# Minibinder variants against a Streptomyces peptidase inhibitor

The target was a Streptomyces protein of peptidase inhibitor family I36.

Target sequence: MKFTKSTKPGKPGTGKARLRPLAAALLTLSATAALTATGAGTAAADVNQCPPGEFCLWEHSSFTGRFAYSSEPQANVGDHMNDRLTSYWNRTNNWISLYDDSNFSGCLISISPGSRISAIPSWANDLTTSFRPGNFCRWTG

Starting minibinder, 68 residues: GIEFIPLEGDLIFREERTSKKGNRYLITVTKIDGDYFVAVRDIEEGTTLKYLFATEKEAKELIEEVLQ

Structure prediction before any mutation:
Amino acid sequence: MKFTKSTKPGKPGTGKARLRPLAAALLTLSATAALTATGAGTAAADVNQCPPGEFCLWEHSSFTGRFAYSSEPQANVGDHMNDRLTSYWNRTNNWISLYDDSNFSGCLISISPGSRISAIPSWANDLTTSFRPGNFCRWTG
Amino acid sequence: GIEFIPLEGDLIFREERTSKKGNRYLITVTKIDGDYFVAVRDIEEGTTLKYLFATEKEAKELIEEVLQ
């Protein structure tokens, strides 16, 4: 029986510290700016890691942090990704519905095919526990 | 521990583990062109969630979290 998700304290360190002084310094030393944008605060650089045909989700806004993807239903994304989704890209040809609870319960939002967002609305942020193909949550929000 | 070693092809980790909460996972890691592709298969549900990391450290951290 796994139902401990009634409250979601913010993840420790969820204050998205965008200051990356050490990463910025590393990039300026390289002088190779366009192809190796790593940790330099170029938010869109990591979006290209999302493979075609997948639903992609990131732990932090602007497509940063832990990156995961799937084209399969996920009845429980597990504690390792639970309540972390903040940005996404739906590269599938299907709607994707996000849920607050496991086993596709507790509709949050439905994401249209091709849709990408750098920060999911605050009322849905860090709540996703399950997701699946389908437009099942179109009235949420 | 989590040890990445060459197994077959680009596969460097393939183990069935049970988390502290009792969830059974098959975890594989494939290293291709310096990137770490981690697949976490929930054995009972039969579905896989995949991750991509630039570093070994990040991949190991994910696996450790899966197994908590």

All structures and binding effects here were predicted from computer-generated interfaces, and none was measured.

Mutant 1. With N23I, the binder's predicted grip on the target neither tightened nor loosened. N23, on the binder's second strand, had no consistent contact with the target, so there was little for the edit to break. The isoleucine version could not be placed reliably on the target, which left its contacts unknown. The starting design remained the incumbent.

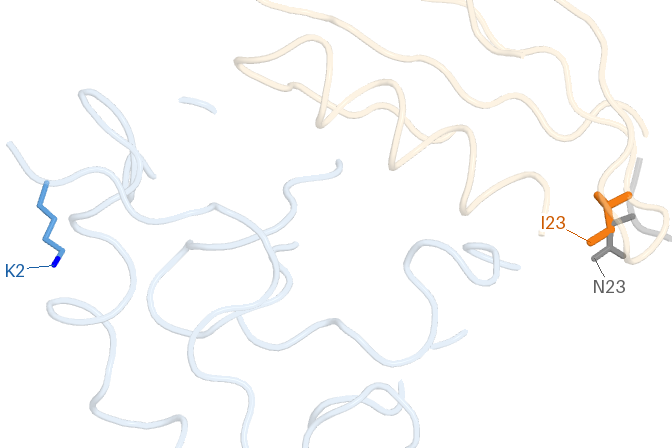
N23I near target K2, with the old side chain in gray, the new one in orange and the target residue in blue. Here and below, any dashes link polar atoms that lie close in one sampled model; the text goes by what most predictions agree on, which may be fewer bonds.

Mutant 2. T48I undermined the modelled interaction and was dropped. T48, on the binder's fourth strand, had made backbone hydrogen bonds with target S70, E72 and Q74. Isoleucine keeps threonine's branched shape but trades its hydroxyl for a larger, nonpolar group, which may have fitted poorly among those polar partners. No dependable binding arrangement emerged to test that idea against.

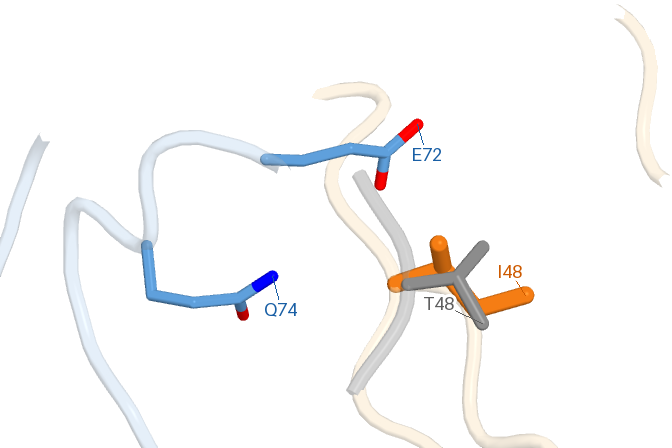
T48I laid onto the earlier design's pose, with target E72 and Q74.

Mutant 3. The expected effect of L62W was weaker binding, so the leucine stayed. From the binder's first helix, L62 had rested against target R66 and H80. Tryptophan can stack well with both arginine and histidine, but its rigid double ring needs much more room than leucine. Crowding was a plausible cause, although the mutant's position on the target was uncertain.

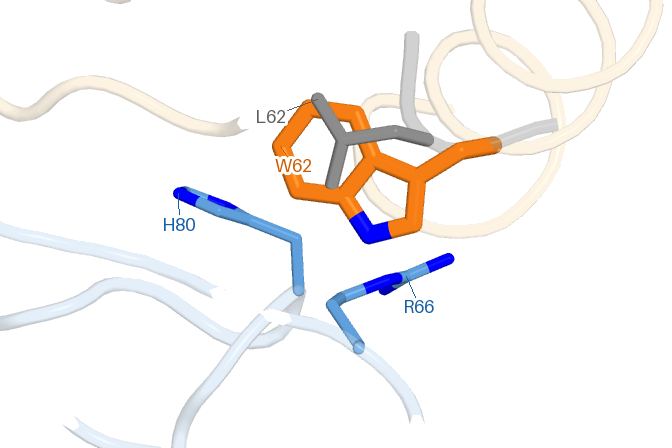
L62W overlaid on the earlier design's pose, beside target R66 and H80.

Mutant 4. With T47H on the binder, predicted affinity roughly matched the incumbent's. T47, on the fourth strand, had only grazed target E72, P73 and Q74. Histidine settled against E72 and P73 and made a hydrogen bond to the P73 backbone, while the binder shifted its position. The added contacts brought no clear gain, perhaps because a polar group must give up bonds to water to make new ones. The edit was not kept.

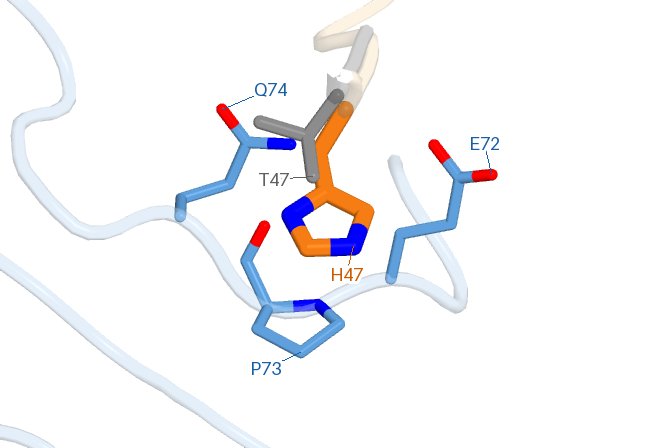
T47H with target E72, P73 and Q74.

Mutant 5. The computed grip of the T48M mutant loosened. It could not be docked with confidence, so the fate of the backbone hydrogen bonds with target S70, E72 and Q74 was unclear. Flexible methionine had now lost out just as branched isoleucine had, suggesting that this spot preferred something small and polar to a larger, greasy side chain of either shape. The binder kept T48.

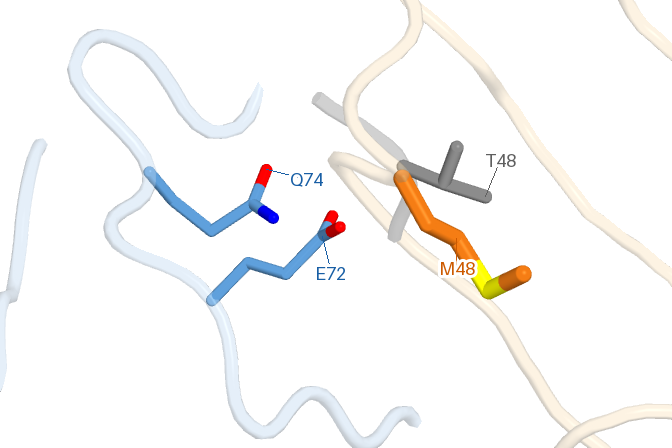
T48M superimposed on the earlier design's pose, with target E72 and Q74.

Mutant 6. L52Q reinforced the predicted interaction, and this mutant became the incumbent. L52, on the binder's fourth strand, had leaned on target F67, and glutamine preserved that contact as the binder shifted. Glutamine's methylene groups can lie against an aromatic ring while its amide remains available to water or polar neighbors. That mix may have suited the site, though the unchanged contact partner did not itself explain the gain.

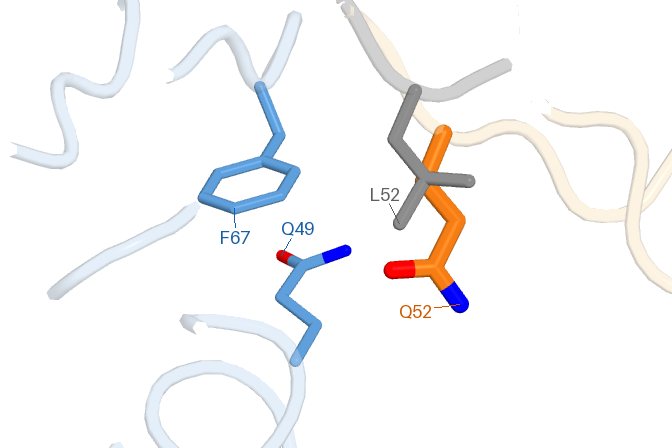
L52Q with target Q49 and F67.

Mutant 7. The expected effect of K50R was stronger binding, and it was carried forward alongside L52Q. Both lysine and arginine at this fourth-strand position lay against target Y69 and shared a backbone-to-backbone hydrogen bond with it, the kind that pairs neighboring strands. That bond does not require a particular side chain. Arginine's flat guanidinium group may have fitted the tyrosine ring better, at least in this version of the binder.

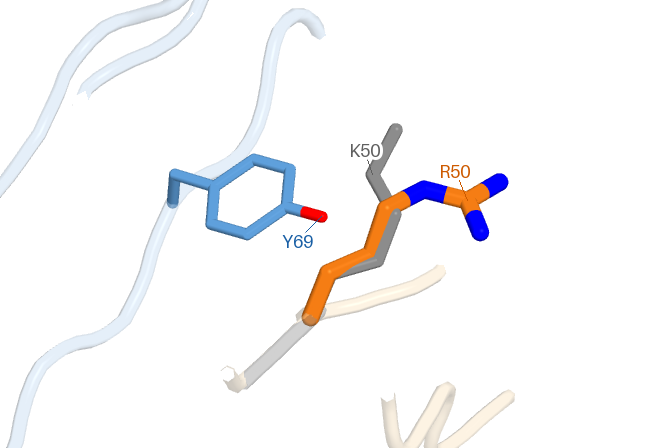
K50R beside target Y69, with the old binder laid onto the new pose.

Mutant 8. K21R left the computed affinity about level with the incumbent's, and it was not adopted. K21, in a binder loop, had formed a salt bridge with target D79, and arginine formed the same bridge. The aspartate seemed to need only a positive charge within reach, which either long, basic side chain could supply.

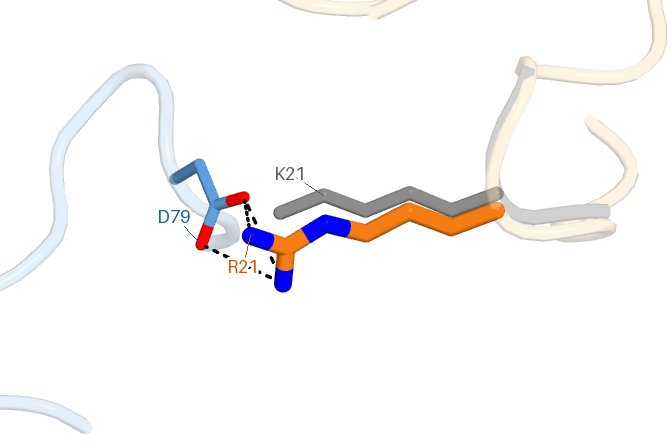
K21R with target D79.

Mutant 9. The modelled grip of the A54D mutant was essentially unchanged. A54, in a loop just after the binder's fourth strand, had no lasting partner on the target, whereas aspartate formed a salt bridge with target R18. Such bridges often yield little, since both charges are already comfortable in water, and that may have been the case here. The alanine stayed.

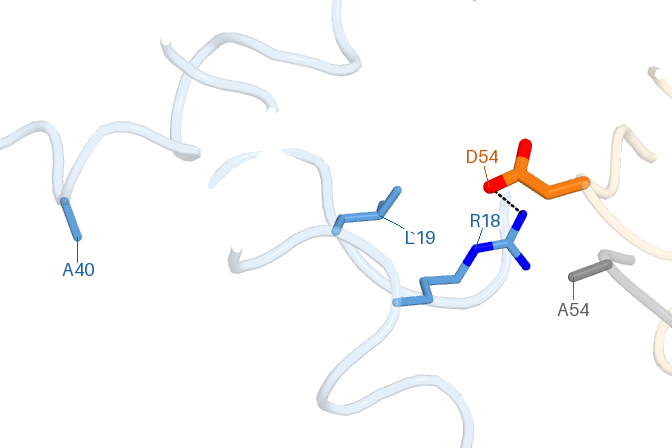
A54D with target R18, L19 and A40.

Mutant 10. L49N severely undermined the predicted interaction and was discarded. L49, on the binder's fourth strand, had nestled against target A68, Q74 and V77, a largely nonpolar setting that suits leucine. The asparagine mutant had no trustworthy placement. Its shorter, polar side chain probably gave up hydrophobic contact and introduced an amide that was costly to bury.

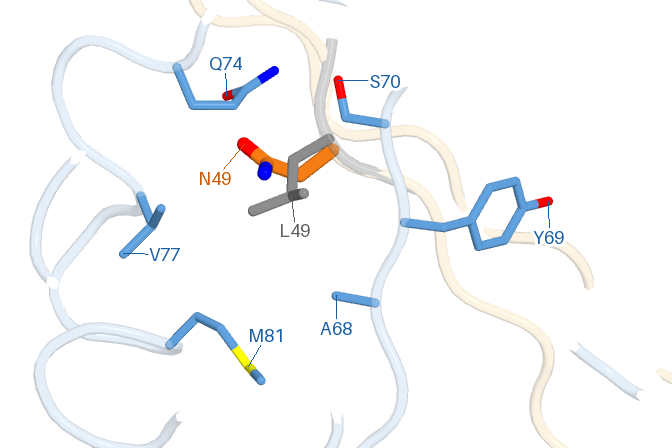
L49N laid onto the earlier design's pose, among target A68, Y69, S70, Q74, V77 and M81.

Mutant 11. The expected effect of A54V was much weaker binding, so the incumbent stood. Binder A54 had not been in regular contact with the target, and the valine mutant gave no reliable complex, so the contacts did not explain the loss. Size alone seemed an unlikely cause, as aspartate had been tolerated. Valine branches right next to the backbone, which may have disfavored the shape this loop needed.

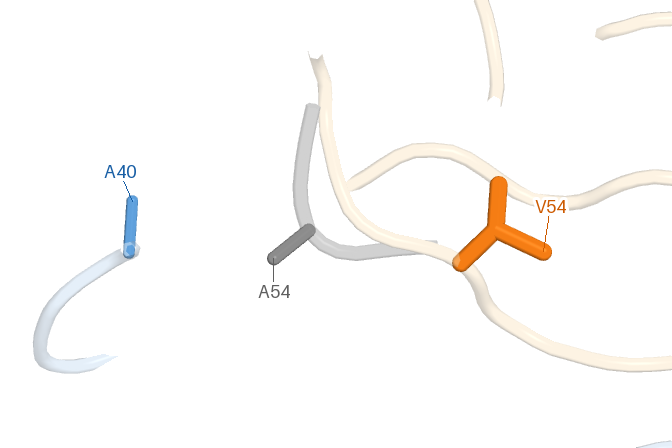
A54V overlaid on the earlier design's pose, near target A40.

Mutant 12. With G46Y on the binder, predicted affinity fell below the incumbent's. G46, on the fourth strand, had just brushed target E72. The much larger tyrosine found no stable contact of its own, and the neighboring binder residue T47 lost the contact it had by then with E72. Replacing a flexible glycine may have disturbed this end of the strand, and the edit was set aside.

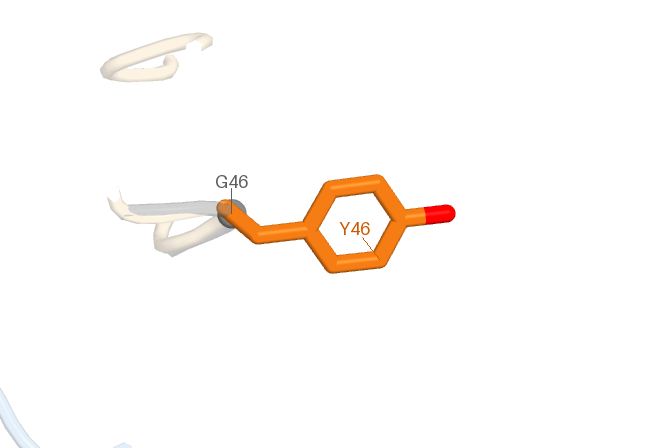
G46Y with the old binder laid onto the new pose and no target residue close enough to draw.

Mutant 13. The computed grip of the L62Y mutant loosened sharply. Where binder L62 had sat against target R66 and H80, tyrosine left the whole binding arrangement in doubt. Together with L62W, this suggested that the space between the binder's helix and the target could hold a compact aliphatic side chain but not a large aromatic one. Leucine was retained again.

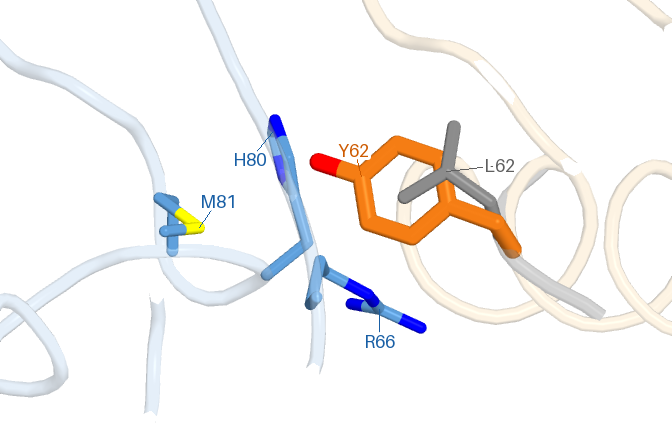
L62Y superimposed on the earlier design's pose, with target R66, H80 and M81.

Mutant 14. E58N undermined the modelled interaction and was not kept. Neither glutamate nor asparagine at this position in the binder's first helix touched the target consistently, so direct contacts offered no explanation. The binder did shift, and an indirect effect was possible: the edit removed a negative charge, and asparagine is less favorable in a helix than glutamate.

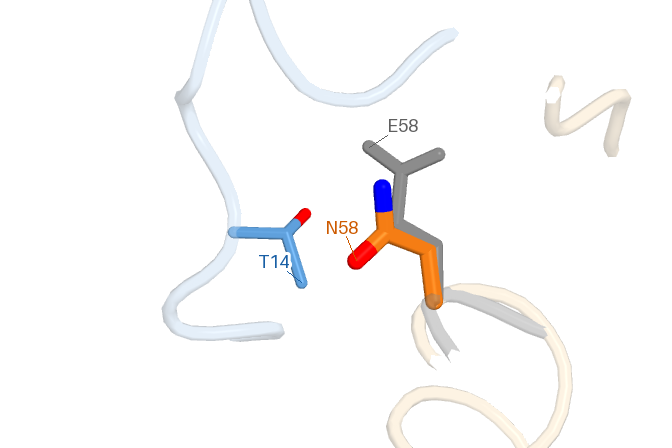
E58N and target T14, with the old binder laid onto the new pose.

Mutant 15. The expected effect of Y51F was much stronger binding, and it joined L52Q and K50R in the incumbent. Y51, on the binder's fourth strand, had pressed against target R66, A68 and H80 and made a hydrogen bond to H80. Phenylalanine lost that bond, kept those neighbors and also reached target M81 as the binder shifted. Removing the hydroxyl probably let the ring settle closer to the nonpolar methionine, a fit apparently worth more than the hydrogen bond.

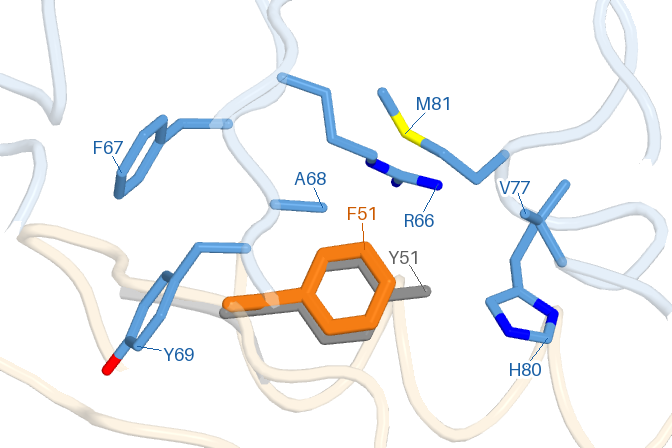
Y51F among target R66, F67, A68, Y69, V77, H80 and M81.

Mutant 16. With L49E on the binder, predicted affinity dropped far below the incumbent's, and the edit was rejected. Leucine had been tucked against target A68, Q74 and V77, while the glutamate mutant could not be positioned with any certainty. Burying a charge beside alanine and valine is generally expensive. With both a neutral polar residue and a charged one faring so badly, leucine's hydrophobic character looked like the important feature.

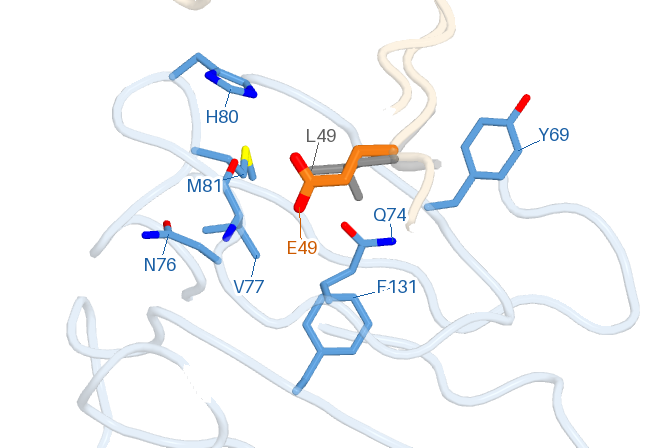
L49E laid onto the earlier design's pose, with target Y69, Q74, N76, V77, H80, M81 and F131.

Mutant 17. With R50K, which restored the original lysine, the modelled grip neither tightened nor loosened appreciably. The binder shifted, but lysine kept both the backbone hydrogen bond and the close contact with target Y69. Arginine's earlier advantage therefore did not show once F51 was present, suggesting that it depended on the rest of the interface. The incumbent kept R50.

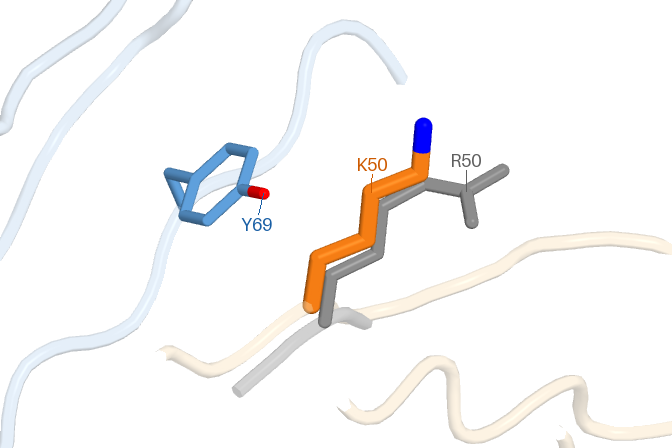
R50K with target Y69.

The best design overall was mutant 15, which carried K50R, Y51F and L52Q. It was predicted to bind far better than the starting design, and its interface was modelled with confidence.

Final sequence: GIEFIPLEGDLIFREERTSKKGNRYLITVTKIDGDYFVAVRDIEEGTTLRFQFATEKEAKELIEEVLQ

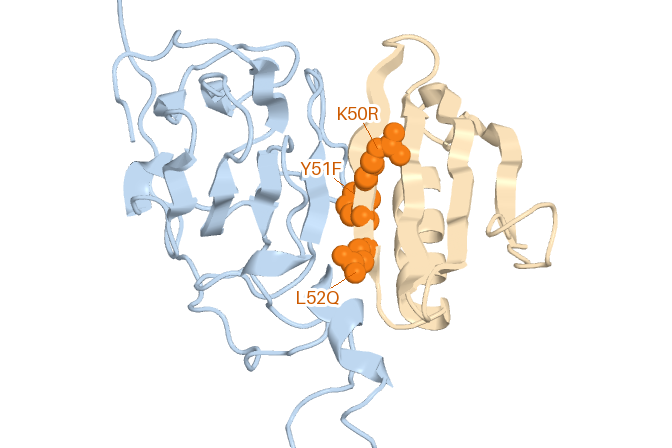
The whole final complex, with the target in pale blue, the binder in pale orange and the side chains changed by K50R, Y51F and L52Q as orange spheres.

Taken together, the predictions favored a binder that laid its fourth strand along the target's strand from F67 to S70 and the loop beyond it. Backbone hydrogen bonds held it there, linking binder T48 with target S70, E72 and Q74, and binder position 50 with target Y69. Position 48 did best with small, polar threonine, while arginine and lysine served about equally at 50 in the final setting. The strongest preferences on this strand were hydrophobic: leucine at 49 against target A68, Q74 and V77, and phenylalanine at 51 against target R66, A68, H80 and M81. Glutamine was favored at 52, where in the final complex it touched target F67 and made a hydrogen bond to target Q49.

Around that strand, the favored design set the aliphatic helix residues L62 and V66 against target H80, with L62 also meeting target R66. Salt bridges joined binder E65 to target R66 and R84, and binder K21 to target D79, where arginine did about as well. Binder E65 and V66 were never varied, so their preferences remained untested. The predictions argued against polar or charged residues at binder position 49, large aromatics at 62 and larger nonpolar residues at 48. They also disfavored tyrosine at 46, valine at 54 and asparagine at 58, despite little or no direct contact there. Extra polar contacts from positions 47 and 54 brought no clear benefit, and the largest predicted gain came from a plain nonpolar ring at 51.